The surface we are looking at belongs to a resolvase/invertase-type recombinase catalytic domain-containing protein. It is a largely hydrophobic helical face, bordered by loops with charged side chains and exposed backbone. A 63-residue minibinder covers it with two helices.

Here is the target: MVSGEVSSGQGSGRRPLRVAIAARVSTKEKEQDPETQLRPLREHVARQENAELIGEFVDRASADDLRGRREWRRLLELAQARQVDLIVVWRLDRAFRSVLDGAQTLKQLRAWGCGLRSLQEPWIDTTTPFGEALFYITVAWAQQG

And here is the starting binder: NPEIRAKRRRLRELLPLAKAAYREYRRQMREEGIDNEELYQRVNRLMQEMFDTGEEIERLLAQ

Predicted complex (target, then binder):
């Protein structure tokens, strides 16, 4: 049995990819409207073949403000419940404070069957093997100091 | 396969440039509080070329 071929869609492609978009602006981003992130994110999802935008998750908080990032936490809970297949962000620093923080979350998302993609850094795409490898290379660079 | 060898050579050329740009971008952000857009774009271009090159290598190896 080919393990990678077993899916709930039975290979028909009838079930759309459940995509969430996430945006974050800090208290210092008064010049940046969250719509600047959301508009291209919506367009990206609309262009994705067989995809459904299941929600928009917007926070006004710094990257390391865990209490202020209520929508990000809610999104991760949905992913943990296996209700999200892909999270798309405008730029990686809208999701994580550092690549080291990102590595832990990406491991969790992978275990939950959820990918991460960045629109401004298209090389950050954990749905591809080389994109995932490149991400971990930057983690290694960050750990080196 | 000479095509794969050339692409691997290109990755070897890109890697130190990308690392240097990434480290300087990160240094300016962490130590000086500067989000240097020019450095960000340089890192992005170098990493994107590595990504495209790596994807091509994987495609060729799957043939």
């Amino acid at each position: 049995m080919v393990s990678g071929e077993v899916s709930s869609g039975q290979g028909s492609g009838r079930r759309p990819l459940r995509v969430a978009i996430a945006a974050r602006v800090s208290t210092k981003e008064k010049e940046q409207d969250p719509e600047t992130q959301l508009r291209p994110l919506r367009e990206h999802v609309a262009r994705q073949e067989n995809a459904e935008l299941i929600g928009e998750f917007v926070d006004r908080a710094s990257a390391d403000d865990l209490r202020g990032r209520r929508e990000w936490r809610r999104l991760l809970e949905l992913a943990q419940a296996r209700q999200v297949d892909l999270i798309v962000v405008w730029r990686l620093d809208r999701a994580f404070r550092s690549v080291l923080d990102g590595a832990q979350t990406l491991k969790q998302l992978r275990a939950w069957g959820c990918g991460l993609r960045s629109l401004q850094e298209p090389w950050i795409d954990t749905t591809t093997p080389f994109g995932e490898a490149l991400f971990y290379i930057t983690v290694a660079w960050a750990q080196q100091g | 396969n000479p095509e794969i060898r050339a692409k691997r050579r290109r990755l070897r050329e890109l890697l130190p440039l990308a690392k240097a740009a990434y480290r300087e971008y990160r240094r300016q952000m962490r130590e000086e509080g500067i989000d240097n857009e020019e450095l960000y774009q340089r890192v992005n271009r170098l990493m994107q070329e590595m990504f495209d090159t790596g994807e091509e290598i994987e495609r060729l190896l799957a043939q």

Every structure here is computed, and every verdict on binding is a prediction from a modeled interface, with nothing measured.

The binder's first helix lies along the target's W141, while its second crosses L134 and W123 and reaches R91 and E121. Throughout, residues numbered 91 or higher are the target's, and those up to 63 are the binder's. We compare each design with the working design, the best so far.

## Design 1: K19V+F51L

K19, on the first helix, rests against the target's W141 and hydrogen-bonds to Q144. F51, on the second, sits against W123, G131 and L134. With both swapped, the design ranks far worse. No reliable pose emerges, so we can only infer why: valine cannot make lysine's hydrogen bond, and leucine offers less surface than an aromatic ring.

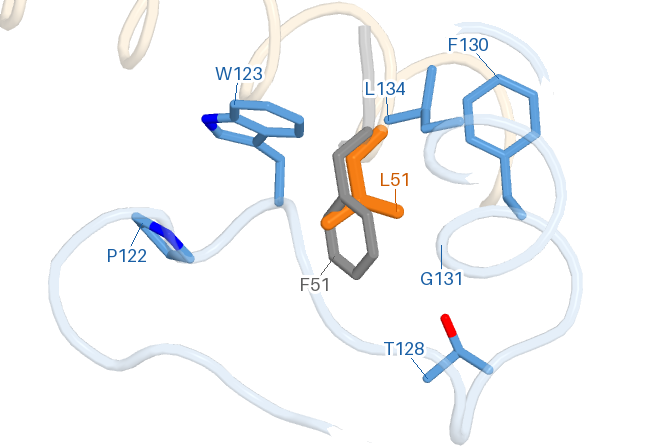
F51L near W123, G131 and L134, with the old side chain gray, the new one orange and target residues blue. In every panel, a dashed line is a polar contact in that particular model; only those that persist from model to model count as bonds in the text.

## Design 2: Y40F+Q48N

Both swaps are on the second helix. Y40 lies against R91 and E121 and hydrogen-bonds to the latter, while Q48 bonds to the backbone of W123. The pair ranks better and gives us a new working design. F40 keeps the packing without the hydrogen bond. The shorter N48 keeps its backbone bond and adds contact with P122, perhaps a snugger fit against this loop.

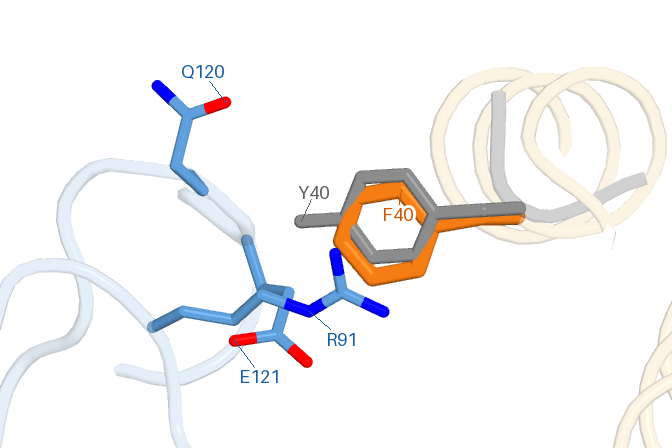
Y40F beside the target's R91, Q120 and E121.

## Design 3: A18I+F40I

The small A18 touches W141, and F40 lies on R91 and E121. Put isoleucine at both, and the design ranks far worse. Its placement on the target is uncertain. A branched side chain may crowd the tryptophan at 18, or substitute poorly for a flat ring at 40.

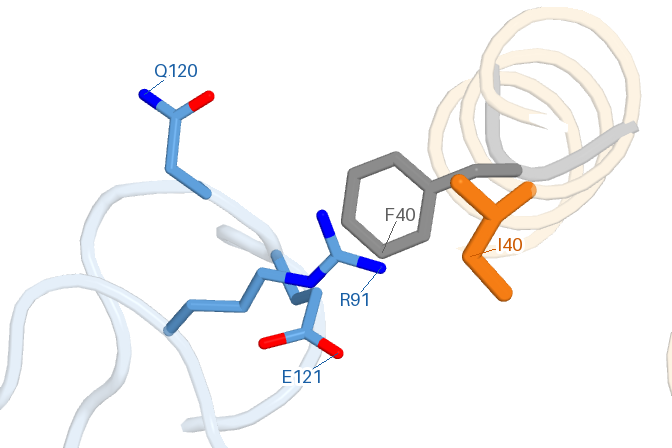
F40I, laid onto the earlier design's pose, near the target's R91 and E121.

## Design 4: L15M+F51Y

L15 meets W141 from the first helix, and F51 covers W123, G131 and L134. This design ranks about the same, so neither swap is kept. M15 now reaches I137 as well, and Y51 adds a hydrogen bond to T128. Extra contacts, then, need not improve the prediction.

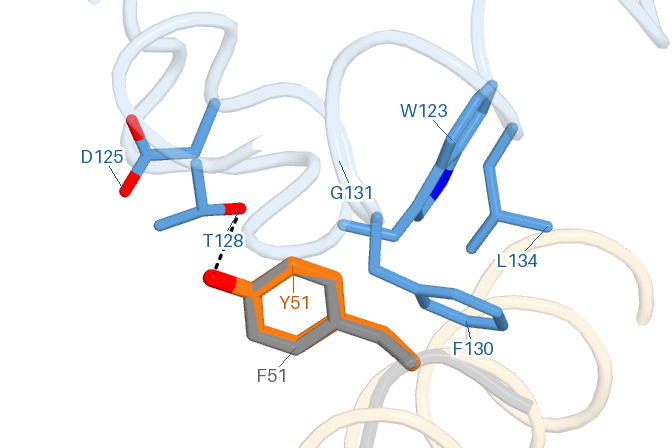
F51Y among the target's W123, T128, G131 and L134.

## Design 5: K19W+R26V

K19 touches W141 and bonds to Q144. Farther along the helix, R26 contacts A142 and bonds to its backbone. The result ranks far worse. W19 still meets W141 but loses the bond, and V26 has no lasting contact. Packing also disappears at the binder's Y22, N44 and N48, suggesting that these long, polar side chains help seat the whole binder.

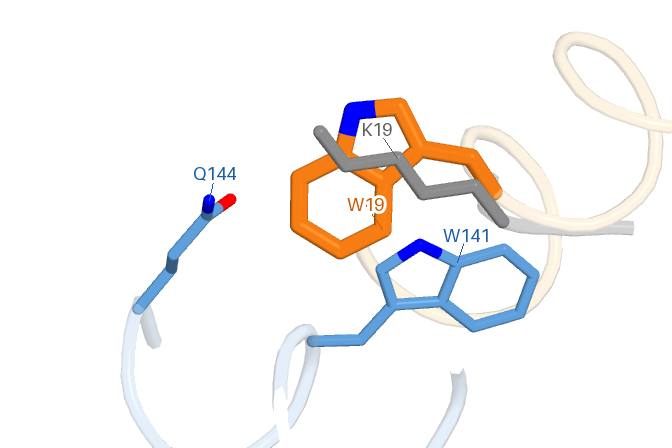
K19W next to the target's W141 and Q144.

## Design 6: Y22F+R30K+F40V+E55P

Y22 lies on T138 and W141, and R30 bonds to the backbone of G145. F40 covers R91 and E121, while E55 only grazes T128 and F130. Together the swaps rank far worse, with no dependable pose. Proline lacks the amide hydrogen a helix needs, so P55 is a suspect, as is the lost ring at 40.

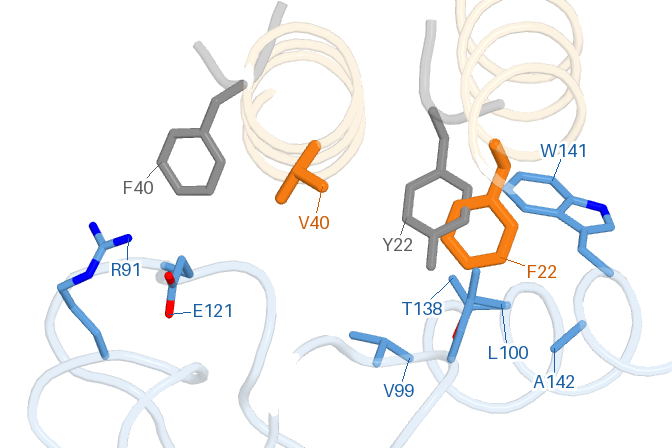
Y22F and F40V, with the target's T138, W141, R91 and E121.

## Design 7: L15M+Y22F

On the first helix, L15 and Y22 both touch W141, and Y22 also touches T138. This combination ranks better, and we carry it forward. M15 extends to I137, and F22 adds A142. Dropping the hydroxyl may let the ring settle onto this mostly nonpolar patch. L15M brought no net gain alongside F51Y, which hints at Y22F without isolating it.

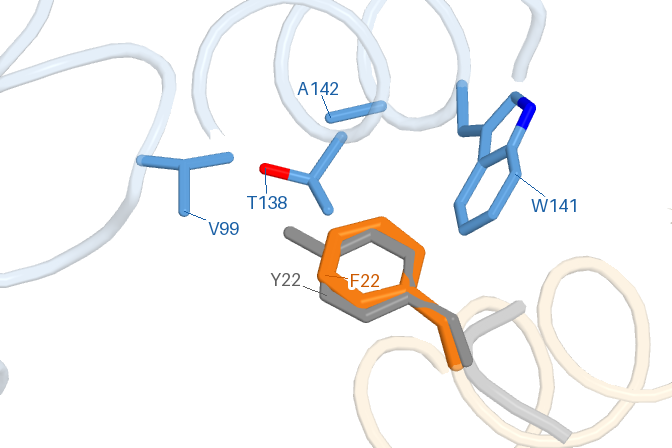
Y22F near the target's V99, T138, W141 and A142.

## Design 8: L11Y+F22V+R26Q+M47Q

L11 here just brushes F130, F22 spans T138, W141 and A142, and R26 touches A142. M47, on the second helix, nestles among W123, L134 and W141. The design ranks far worse. Y11 packs against F130, and V22 and Q26 keep the old partners. Q47 bonds to T138 but leaves L134 and W141, and the binder's F51 also loses L134. A polar amide probably suits this hydrophobic center poorly.

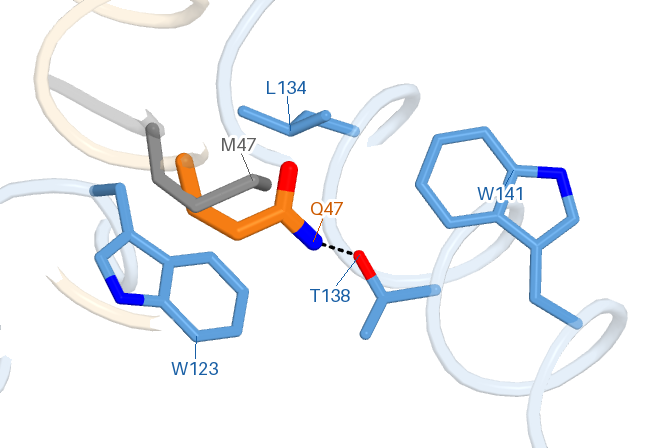
M47Q amid the target's W123, L134, T138 and W141.

## Design 9: K19R+G54S

K19 has its contacts with W141 and Q144, and G54, on the second helix, hardly reaches F130. The swapped design ranks worse. Yet R19 preserves both interactions, S54 packs against F130, and the binder's R23, F40 and F51 all gain contacts. The contacts do not explain this drop.

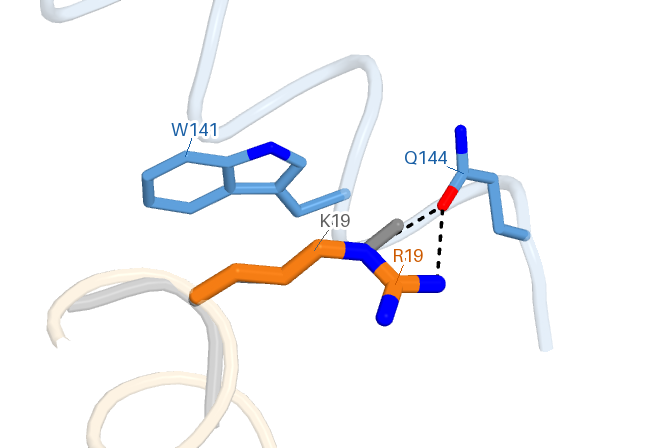
K19R alongside the target's W141 and Q144.

## Design 10: R23Q+Y25H+E37P+F51Y

R23 skims W141, Q144 and G145. Y25 hydrogen-bonds to R91, which E37 scarcely touches, and F51 lies on W123, G131 and L134. The set ranks better and becomes the working design. Q23 bonds to the backbone of W141, and Y51 keeps the ring's packing while bonding to T128. H25 only grazes R91, and P37 makes no steady contact, though it sits at the start of the second helix, where proline is usually comfortable. The new bonds may help, but F51Y was in a level result earlier, and no single swap can take the credit.

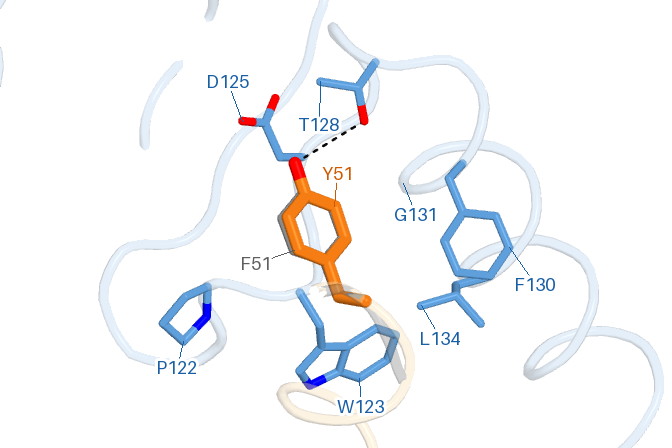
F51Y with the target's W123, T128, G131 and L134 around it.

## Design 11: A18I+Q23I

A18 sits against W141, and Q23 bonds to that residue's backbone. With isoleucine in both places, the design ranks far worse. I18 still touches W141, but I23 cannot make the bond and loses contact. Elsewhere, L11 leaves F130, M50 and Y51 meet it, and E55 loses a bond to T128. Extra bulk at 18 may be shifting the binder.

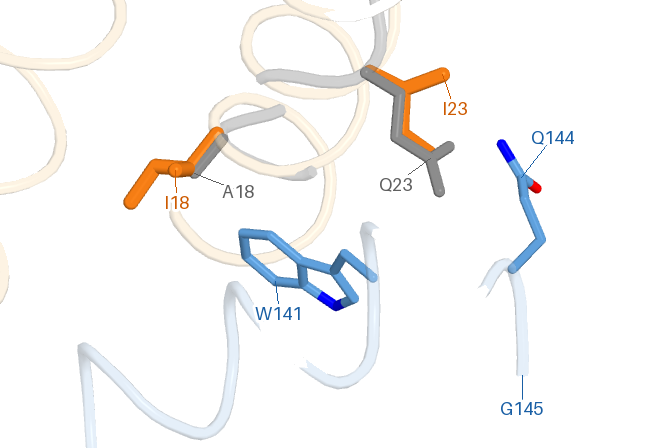
Q23I and A18I near the target's W141, Q144 and G145.

## Design 12: F40Y+E55V

F40 rests on R91 and E121, and E55 both touches T128 and bonds to it. The ranking is essentially unchanged, and the working design stays. Y40 regains its bond to E121. V55 only brushes T128 and F130, while the binder's E58 picks up F130. Gains and losses may cancel, and either ring seems acceptable at 40.

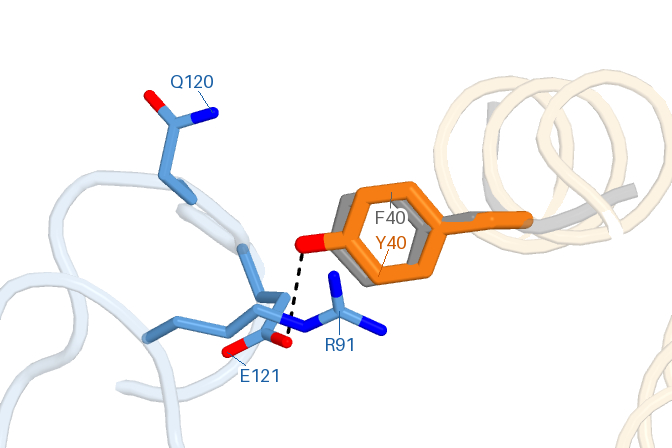
F40Y by the target's R91, Q120 and E121.

## Design 13: K19A+F22V+N48Q+Y51K

K19 engages W141 and Q144, and F22 now spans V99, T138, W141 and A142. N48 holds P122 and the W123 backbone, while Y51 covers W123, G131 and L134 and bonds to T128. This one ranks far worse. A19 and V22 retain only W141, Q48 loses P122, and K51 gives up G131 and T128. Thinner coverage on both helices is the likely cost.

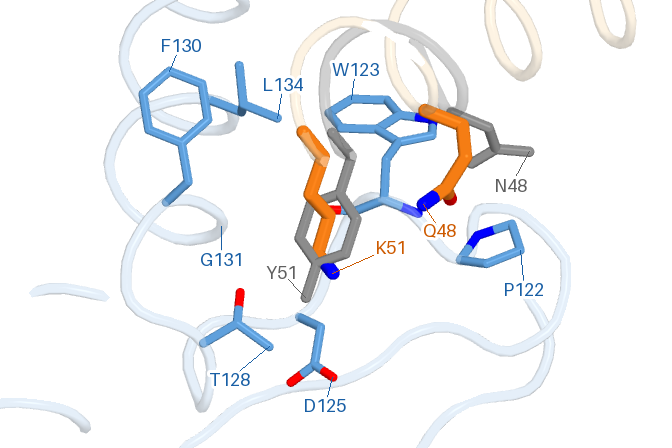
Y51K and N48Q near the target's P122, W123, T128 and L134.

## Design 14: M15L+F40D+M47E+N48I

M15 touches W141, F40 lies on R91 and E121, and M47 sits among W123, L134 and W141. N48 meets P122 and bonds to the W123 backbone. The new design ranks far worse and cannot be placed with confidence. Plausibly, E47 would bury a charge among hydrophobic residues, while D40 would put an acid beside E121.

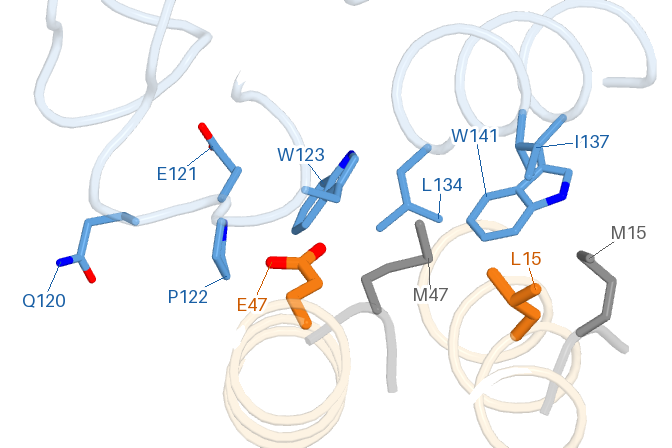
M47E and M15L, with the target's W123, L134, I137 and W141.

## Design 15: K19S+M47P

We return to K19, partner of W141 and Q144, and M47, in contact with W123, L134 and W141. The pair ranks far worse. S19 touches W141 without the Q144 bond, and P47 keeps only W123. Nearby, the binder's N44 loses Q120 and E121. A proline in mid-helix probably distorts the backbone as well as removing central packing.

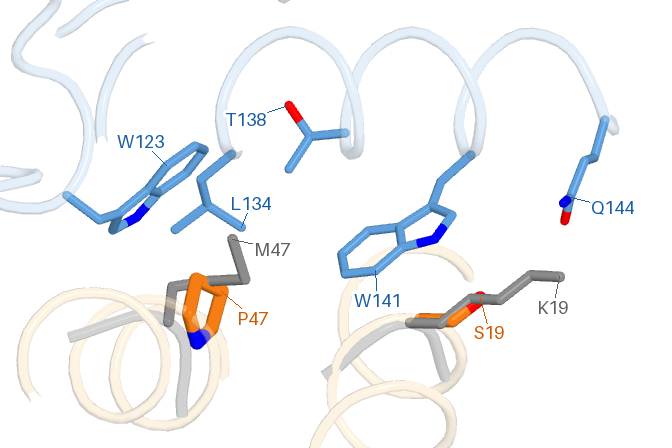
M47P and K19S, with the target's W123, L134, W141 and Q144.

## Design 16: Q23V+F40K+N48I+G54F

Q23 and N48 bond to the backbones of W141 and W123, respectively, and N48 also touches P122. F40 covers R91 and E121, and G54 is barely within reach of F130. The swaps rank far worse. F54 packs against F130 and I48 keeps P122, but both backbone bonds vanish. K40 brings a positive charge near R91, and the binder's D35 loses its salt bridge to that arginine. Repulsion and lost bonds probably both contribute.

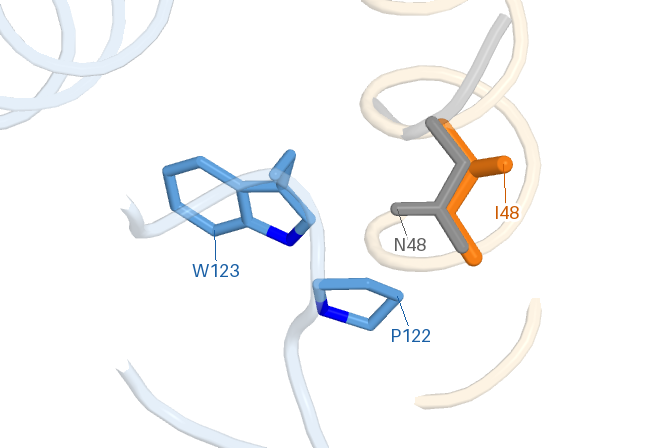
N48I beside the target's P122 and W123.

## What this target wants

The best overall is design 10, which carries L15M+Y22F+R23Q+Y25H+E37P+Y40F+Q48N+F51Y. It ranks far better than the start, with a confidently predicted interface.

Its sequence is: NPEIRAKRRRLRELMPLAKAAFQEHRRQMREEGIDNPELFQRVNRLMNEMYDTGEEIERLLAQ

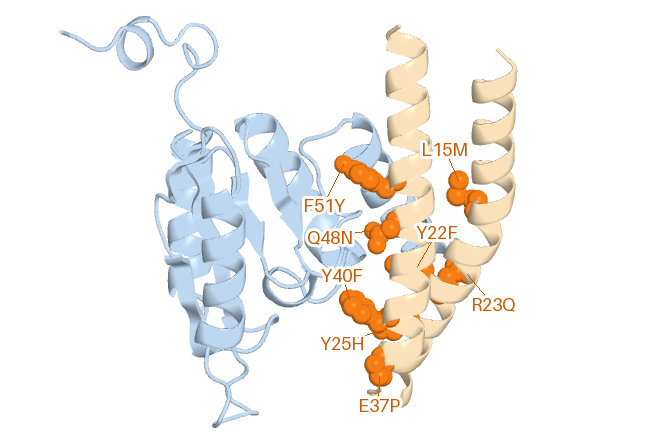
The whole final complex, with the target pale blue, the binder pale orange and side chains that differ from the start as orange spheres.

Because the swaps came in groups, our lessons about single positions are inferences. The predictions favor a hydrophobic center. Around the target's W141, that means methionine or leucine at binder position 15, a small alanine at 18 and a phenylalanine at 22. Methionine at 47 bridges W123, L134 and W141, with an aromatic ring at 51 beside it and another at 40 against R91 and E121. L11 and M50 extend the packing over F130 and L134.

At the rim, the predictions favor polar side chains with the right reach: K19 to Q144, Q23 to the W141 backbone, N44 and N48 to the loop from Q120 to W123, and D35 to R91. The long R26 keeps contact with A142.

They disfavor polar, charged or proline replacements at 47, nonaromatic residues at 22, 40 and 51, added bulk at 18, and giving up lysine at 19. Above all, they favor keeping the center covered and the rim's hydrogen bonds within reach, since extra contacts alone do not reliably lift the ranking.